# Editing a nanobody against cytochrome b562

The target was cytochrome b562 from Roseobacteraceae: MKHSVKILTTAMAIVLGCLTQAKAEEGVSHYEALPSETLAEAVENFVTYNNKVQEVLARETLSVADMEEIHQFTYTLETALAKINEELGALPVVLEEVHLASESDNPARLRAVAEVYLEQAEVLDR

The starting nanobody, numbered sequentially rather than by an antibody scheme, was: QVQLQESGGGLVQAGGSLRLSCAVSGITVSDARLYWYRQAPGKQRELVAIISRRGGAFYADSAKGRFTISRDNTKNTVYLQMDNLKPEDTAVYYCNAYFDGRRYWGQGTQVTVSS

The two are predicted to dock like this:
């Protein structure tokens, strides 16, 4: 039991150390995390990598290697989700301003913020 | 290559004013959606203002009535006029442009408002 714990701890430390070192030295080179530079790329990566997680979870057991696969997938998922939030984040607050302006007696205000809202919403156009 | 360079930040007393500038190269500001964001220490970056391609503007609640976003198409520059500044406005301010499906960030400019 003590030998098994030491071996697992040593292996995990070496793997974590190697991964950390590789990231520091190369930036993007050794881990194949996909960038998400547009909303379309982010949505595609998000769906694709969630499917990859489902495939690993469908295995009868989860080995340490299987858990590490999921760990690596989360880097692409985090980047994709951050991009989705970045591109969609303004919509609720701008739409609320449209709602409030529609209840006002200021047509110029409504026209101005509705123009912004509709322009922001174009990121969802396909 | 698209570049956004902010300037005009600094130290100002509460109640004072600053005008931030964002010089844009590589894209035309009249064709882009333009934003100001800010990030205070220990906080997430937050939206401050948007100017649409047609000139409509949106302001976050914290900025309404005090800040004005504008652009000068001749100078290819975006501005944020900040009036009646408060200590809570202390942050790094970022210019952002969305053009042709891509988003571009400036490096930021520090605004510090003392009481």
């Amino acid at each position: 039991m003590k030998h098994s714990v030491k071996i697992l701890t040593t292996a995990m430390a070496i793997v974590l150390g190697c991964l950390t070192q590789a990231k520091a030295e190369e930036g993007v080179s050794h881990y194949e995390a996909l960038p998400s530079e547009t909303l379309a790329e982010a949505v595609e990566n998000f769906v694709t990598y969630n499917n990859k997680v489902q495939e690993v979870l469908a295995r009868e057991t989860l080995s340490v290697a299987d858990m590490e696969e999921i760990h690596q997938f989360t880097y692409t998922l985090e980047t994709a989700l951050a991009k989705i939030n970045e591109e969609l984040g303004a919509l609720p607050v701008v739409l609320e301003e449209v709602h409030l302006a529609s209840e006002s007696d200021n047509p110029a205000r409504l026209r101005a913020v509705a123009e912004v809202y509709l322009e922001q919403a174009e990121v969802l156009d396909r | 290559q698209v570049q956004l360079q902010e300037s005009g930040g600094g130290l100002v007393q509460a109640g004072g004013s600053l005008r931030l500038s964002c010089a844009v190269s590589g894209i035309t500001v009249s064709d882009a959606r333009l934003y100001w964001y800010r990030q205070a220490p220990g906080k997430q970056r937050e939206l401050v203002a948007i100017i649409s391609r047609r000139g409509g503007a949106f302001y976050a609640d914290s900025a309404k009535g005090r800040f004005t976003i504008s652009r000068d198409n001749t100078k290819n520059t975006v501005y944020l006029q900040m009036d009646n500044l408060k200590p809570e406005d202390t942050a790094v301010y970022y210019c952002n442009a969305y053009f042709d499906g891509r988003r571009y960030w400036g490096q930021g400019t520090q605004v510090t408002v003392s009481s």

Every structure and outcome here was predicted by computer and judged at the interface, not measured.

## Step 1

We began with F58W in CDR2 and R102N and R103H in CDR3, and predicted affinity decreased. W58 kept phenylalanine's packing and added a hydrogen bond to the backbone of target V93. But the arginines' salt bridges to target E37, E86 and E87 disappeared, probably outweighing that gain. The starting design remained the incumbent, our best so far.

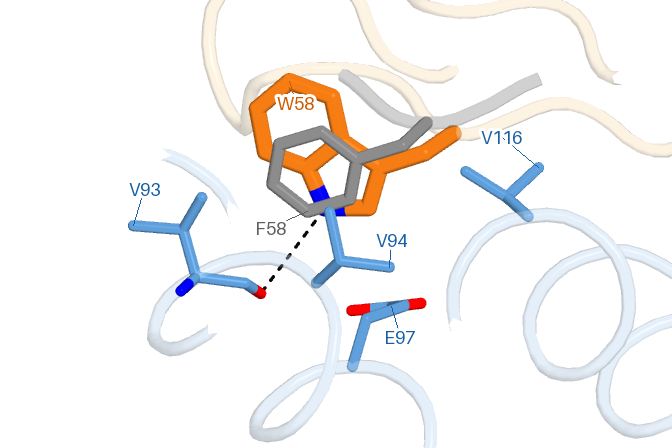
F58W is shown beside target V93, V94 and E97, with the old side chain gray, the new orange and the target's residues blue. In every panel, a dashed line is a polar contact in that particular model; the discussion ignores those that don't recur across predictions.

## Step 2

Next came I50V and G55A in CDR2, with R102D. Predicted affinity decreased sharply, and the variant could not be placed reliably. I50 had rested against target V116 and Q120, while G55 had no steady partner. Shorter valine may have left a gap, and aspartate may have repelled target E37.

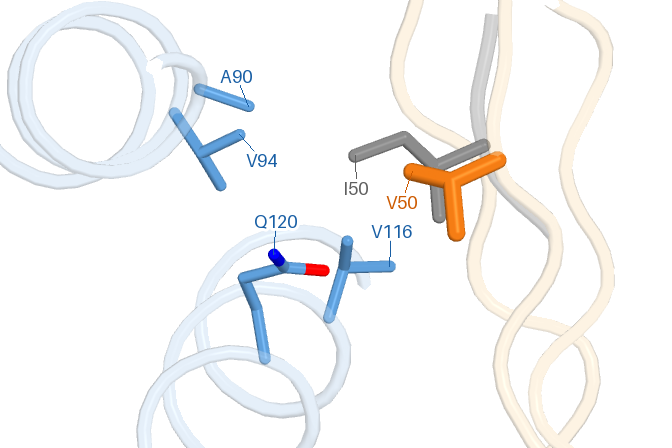
I50V appears with target V116 and Q120.

## Step 3

S52G and G56M, both in CDR2, brought a large decrease in predicted affinity. No dependable pose emerged. S52 had leaned on target V116, and G56 had grazed target A112, E115 and V116. Perhaps glycine loosened the loop, or methionine crowded the helix.

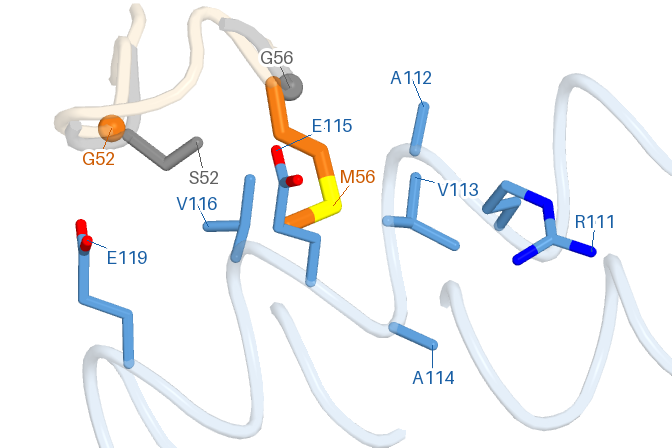
G56M and S52G are laid onto the incumbent's pose near target A112, E115 and V116.

## Step 4

With Y35L in CDR1, S52R and R103K, predicted affinity fell steeply, and the pose became uncertain. Leucine could not supply tyrosine's hydrogen bond to target Q120, and arginine may have been too bulky beside target V116. Lysine at least preserved the charge that had faced target E86 and E87.

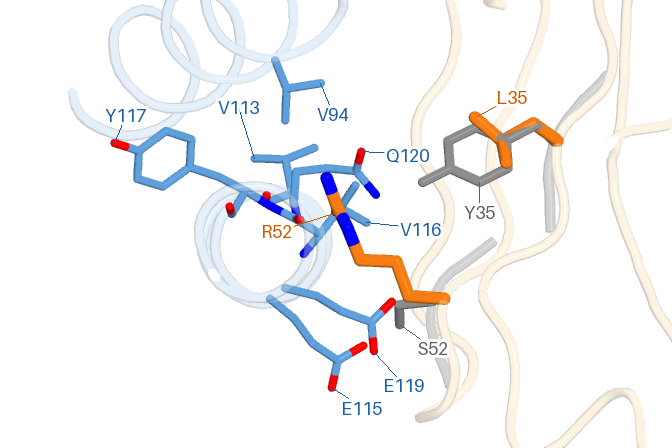
S52R and Y35L are overlaid on the incumbent's pose near target V116 and Q120.

## Step 5

Then came R53T and G56S in CDR2, and predicted affinity increased. T53 traded arginine's salt bridges with target E119 and E122 for a side-chain hydrogen bond to E119, keeping its backbone bond and packing there. Where glycine had hardly made contact, S56 met target A112 and hydrogen-bonded to target E115.

Elsewhere, binder S52 lost its packing on target V116. Binder R103 lost its bridge to target E86 but settled against E87, while binder W105 reached E86. Short hydroxyl side chains seemed to suit the acidic helix facing CDR2, and both edits entered the incumbent.

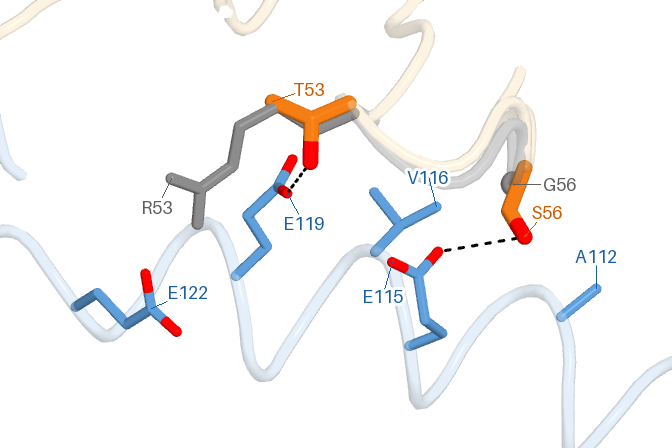
R53T and G56S face target A112, E115, E119 and E122.

## Step 6

R33Y in CDR1, I50K and S52V greatly decreased predicted affinity, leaving no trustworthy pose. Each was suspect. Tyrosine lacked the charge for R33's bridge to target E122, lysine put a charge beside hydrophobic target V116, and valine could not keep S52's hydrogen bond to target E115.

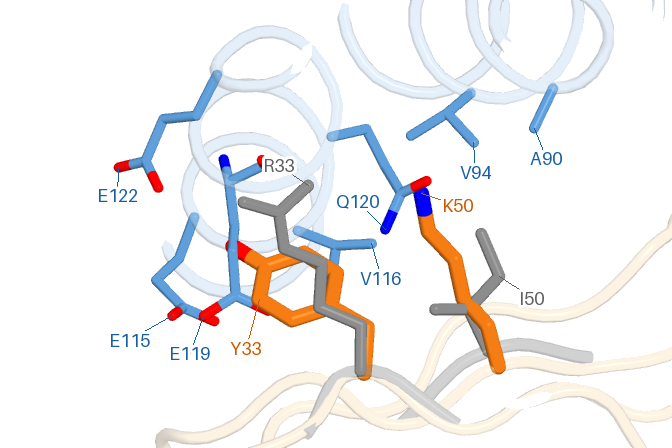
R33Y and I50K are laid onto the incumbent's pose near target V116, E119 and E122.

## Step 7

In CDR3, G101R and R103S decreased predicted affinity. R101 only brushed target T38, as glycine had. S103 gave up the packing on target E86 and E87 and the salt bridge to E87, and binder R33 lost its bridge to target E122. Small gains elsewhere apparently did not compensate.

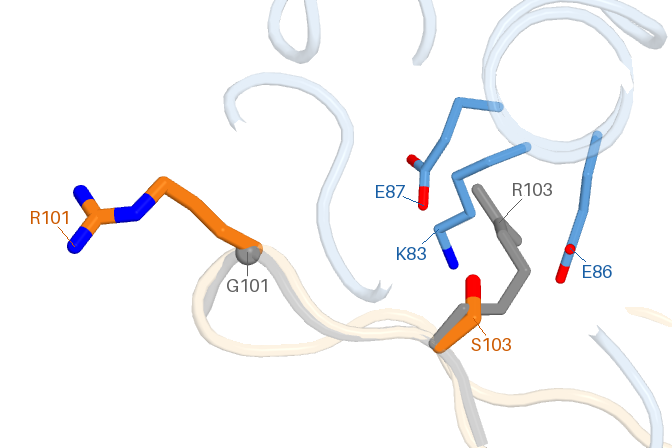
R103S and G101R appear with target K83, E86 and E87, the old binder laid onto the new pose.

## Step 8

After Y35Q, I50N and R103Y, predicted affinity dropped a long way. Without a reliable pose, we could only infer why. The amides may have replaced the packing around target V116 and Q120 poorly, and tyrosine offered no charge to target E87.

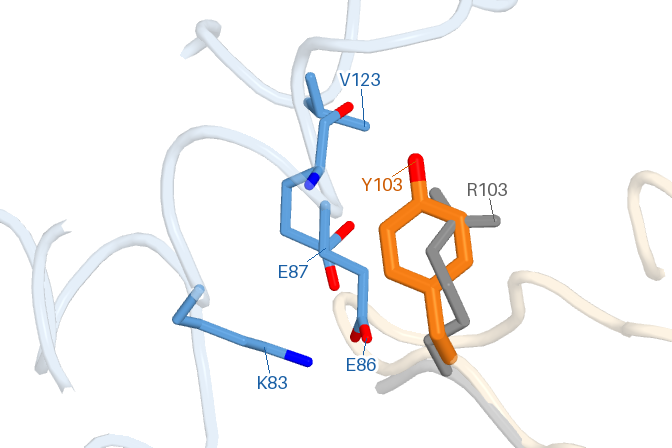
R103Y is overlaid on the incumbent's pose near target E86 and E87.

## Step 9

What about S56K and F58E, with Y98R in CDR3? Predicted affinity decreased sharply, and the binder's placement was unresolved. S56 had bonded to target E115, F58 had covered target V93, V94 and E97, and Y98 had lain against target V123. Charges probably suited those valines poorly, especially a glutamate next to E97.

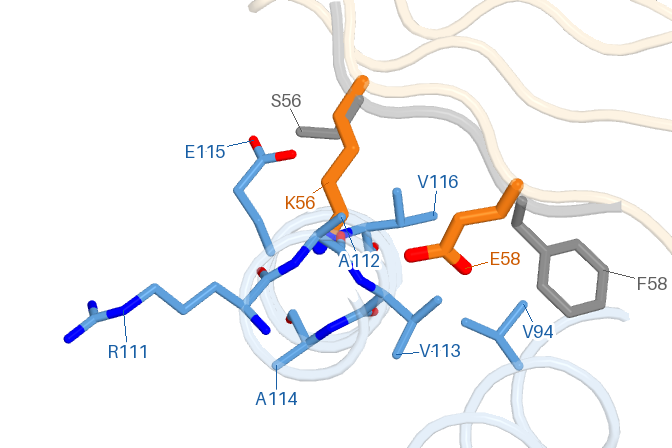
F58E and S56K are laid onto the incumbent's pose near target V94, A112 and E115.

## Step 10

The CDR2 edits R54S, S56K and F58L lowered predicted affinity. At target E115, S54 replaced packing with a hydrogen bond, and K56 replaced a hydrogen bond with a salt bridge. L58 left target V93 and reached V113 and V116. The cost may have lain in other losses: position 56 no longer packed against target A112, nor binder I50 against target Q120, and binder R33 lost its bridge to target E122.

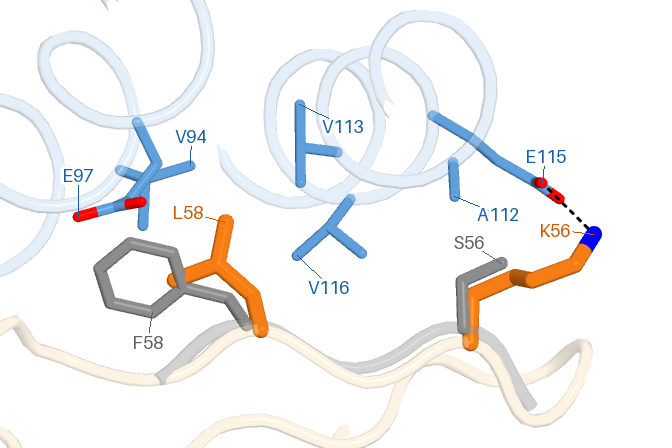
F58L and S56K appear with target V94, E115 and V116, the old binder laid onto the new pose.

## Step 11

Y98R and R103N produced a large decrease in predicted affinity, with no convincing pose. CDR3 had given up both its ring against target V123 and its charge opposite target E87, plausibly leaving the loop unanchored.

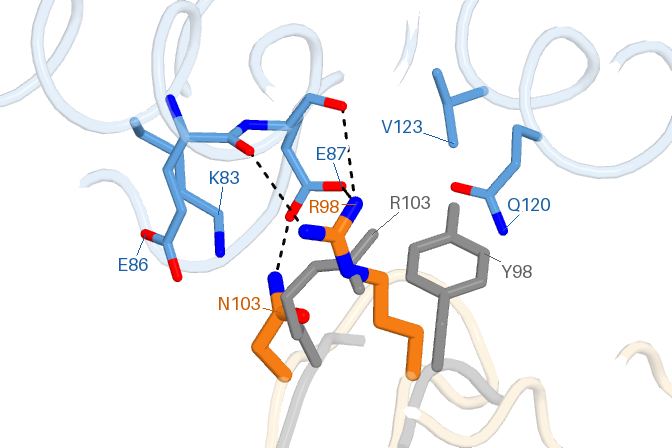
R103N and Y98R are shown with target E86, E87 and V123.

## Step 12

Back in CDR2, S56G, A57R and F58Y decreased predicted affinity greatly. Glycine surrendered serine's fit against target A112 and its bond to target E115. R57, like alanine, only skimmed target V116, and Y58 kept phenylalanine's partners. Losing serine probably mattered, though the contacts did not fully explain so large a drop.

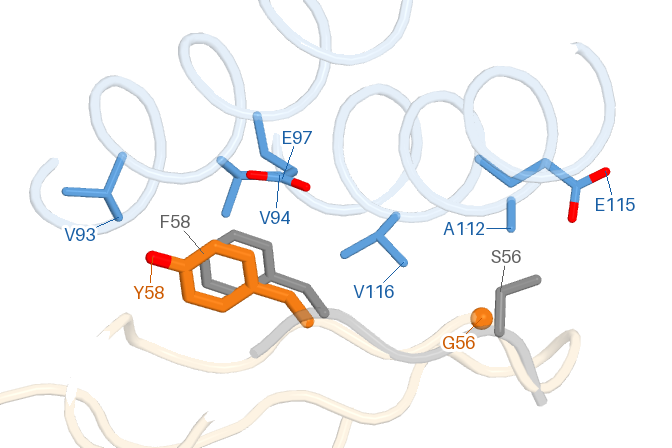
F58Y and S56G appear with target V93, V94, A112 and E115.

## Step 13

Next were I50L and S52A, and predicted affinity fell steeply. No pose could be trusted. Alanine removed the hydroxyl that had bonded to target E115, and leucine changed the branching against target V116 and Q120. Hydrophobicity alone seemed insufficient here.

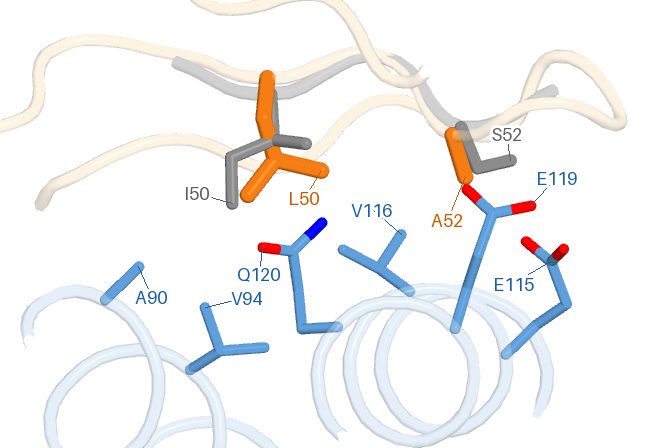
I50L and S52A are overlaid on the incumbent's pose near target E115, V116 and Q120.

## Step 14

With A57L in CDR2 and G101D and R102Y in CDR3, predicted affinity increased. Where glycine had merely grazed target T38, D101 packed against target loop residues T38 and R126 and formed a salt bridge with R126. Y102 stayed against T38 but lost the bridge to target E37. L57 made only glancing contact, while binder S56 and F58 gained packing on target E115 and V116, respectively. The new charge pair was a likely contributor, though never isolated. All three edits joined the incumbent.

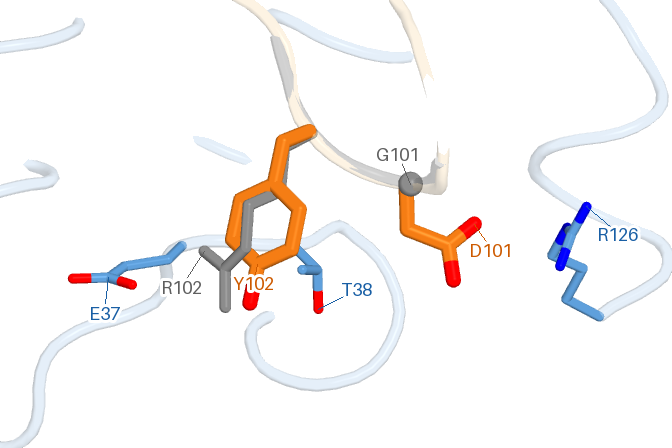
R102Y and G101D appear with target E37, T38 and R126, the old binder laid onto the new pose.

## Step 15

Y35K, S56A and F58R sent predicted affinity far down and left the pose in doubt. Charged chains replaced the rings against target Q120 and the target's valine patch, and alanine could not hydrogen-bond to target E115. Adding positive charge seemed no substitute for fit.

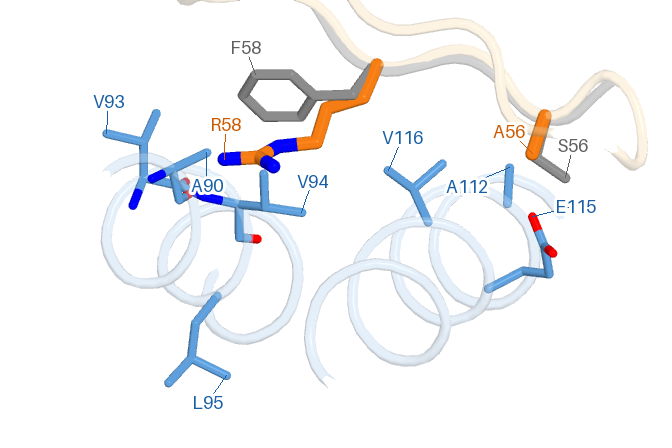
F58R and S56A are laid onto the incumbent's pose near target V93, V94 and E115.

## Step 16

S56N and F58L left predicted affinity essentially unchanged. N56 reproduced serine's contacts with target A112 and E115. L58 exchanged target V93 for V113, with binder L47 covering V93, although binder I50 lost its packing on target Q120. Similar chemistry apparently did similar work, and the incumbent stayed.

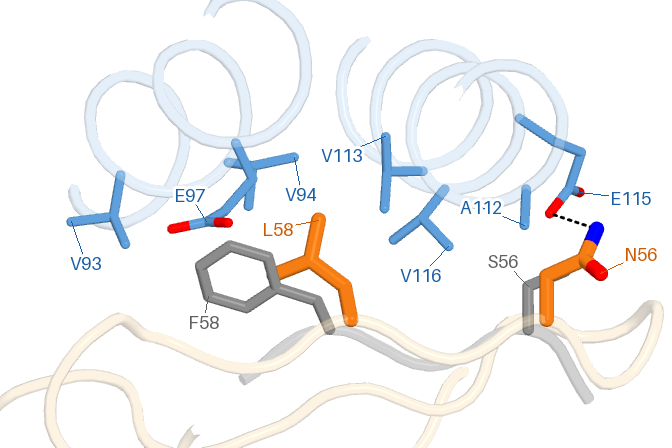
F58L and S56N face target V93, V94, V113 and E115.

## Step 17

With R33I, S56G and Y98H, predicted affinity decreased sharply. I33 still touched target E119 but lost the backbone hydrogen bond and the bridges to target E119 and E122. G56 let go of target A112 and E115, and H98 scarcely reached target V123. The pose shifted, and binder Y35, I50 and S52 lost contacts too, suggesting that these positions supported one another.

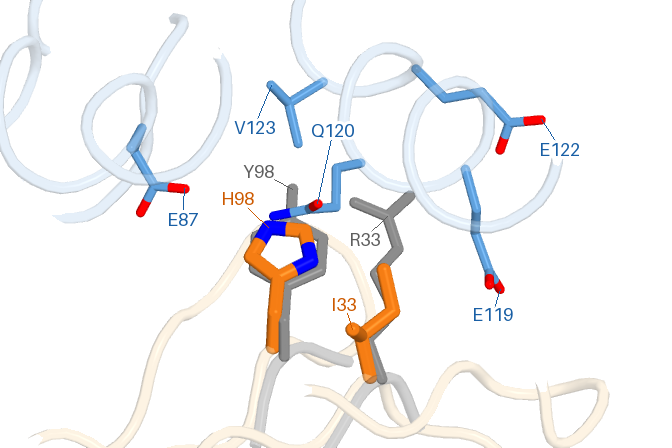
R33I and Y98H appear with target E119, E122 and V123.

## What the predictions favored

The best design carried R53T, G56S, A57L, G101D and R102Y, with predicted affinity far above the start and a confidently modelled interface: QVQLQESGGGLVQAGGSLRLSCAVSGITVSDARLYWYRQAPGKQRELVAIISTRGSLFYADSAKGRFTISRDNTKNTVYLQMDNLKPEDTAVYYCNAYFDDYRYWGQGTQVTVSS

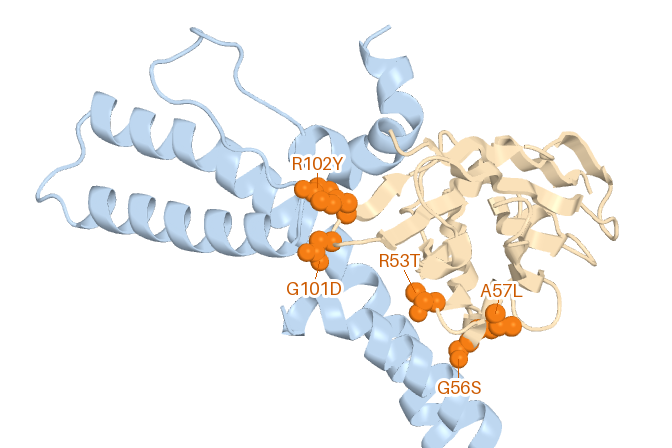
The final complex shows the target in pale blue and the binder in pale orange, with side chains changed from the start as orange spheres.

So what did this target want? The predictions favored hydrophobic side chains over its helical valines: binder I50 on V116, F58 on the V93 and V94 patch, and Y98 on V123. Leucine at 58 was tolerated alongside N56.

Around them, the predictions favored small hydrogen-bonding residues at binder positions 52, 53 and 56, facing target E115 and E119, and binder Y35 facing target Q120. They also favored matched charges: binder R33 with target E119 and E122, binder R103 with target E87, and binder D101 with target R126. Binder K64, never edited, bridged to target E97, while the charge at binder position 102 proved dispensable.

They disfavored variants that put charges on the valines, stripped position 56 back to glycine, or replaced binder R103. Every variant altering binder R33, Y35, I50, S52 or Y98 lost much predicted affinity. Because edits always came in groups, each of these single-position lessons remained an inference.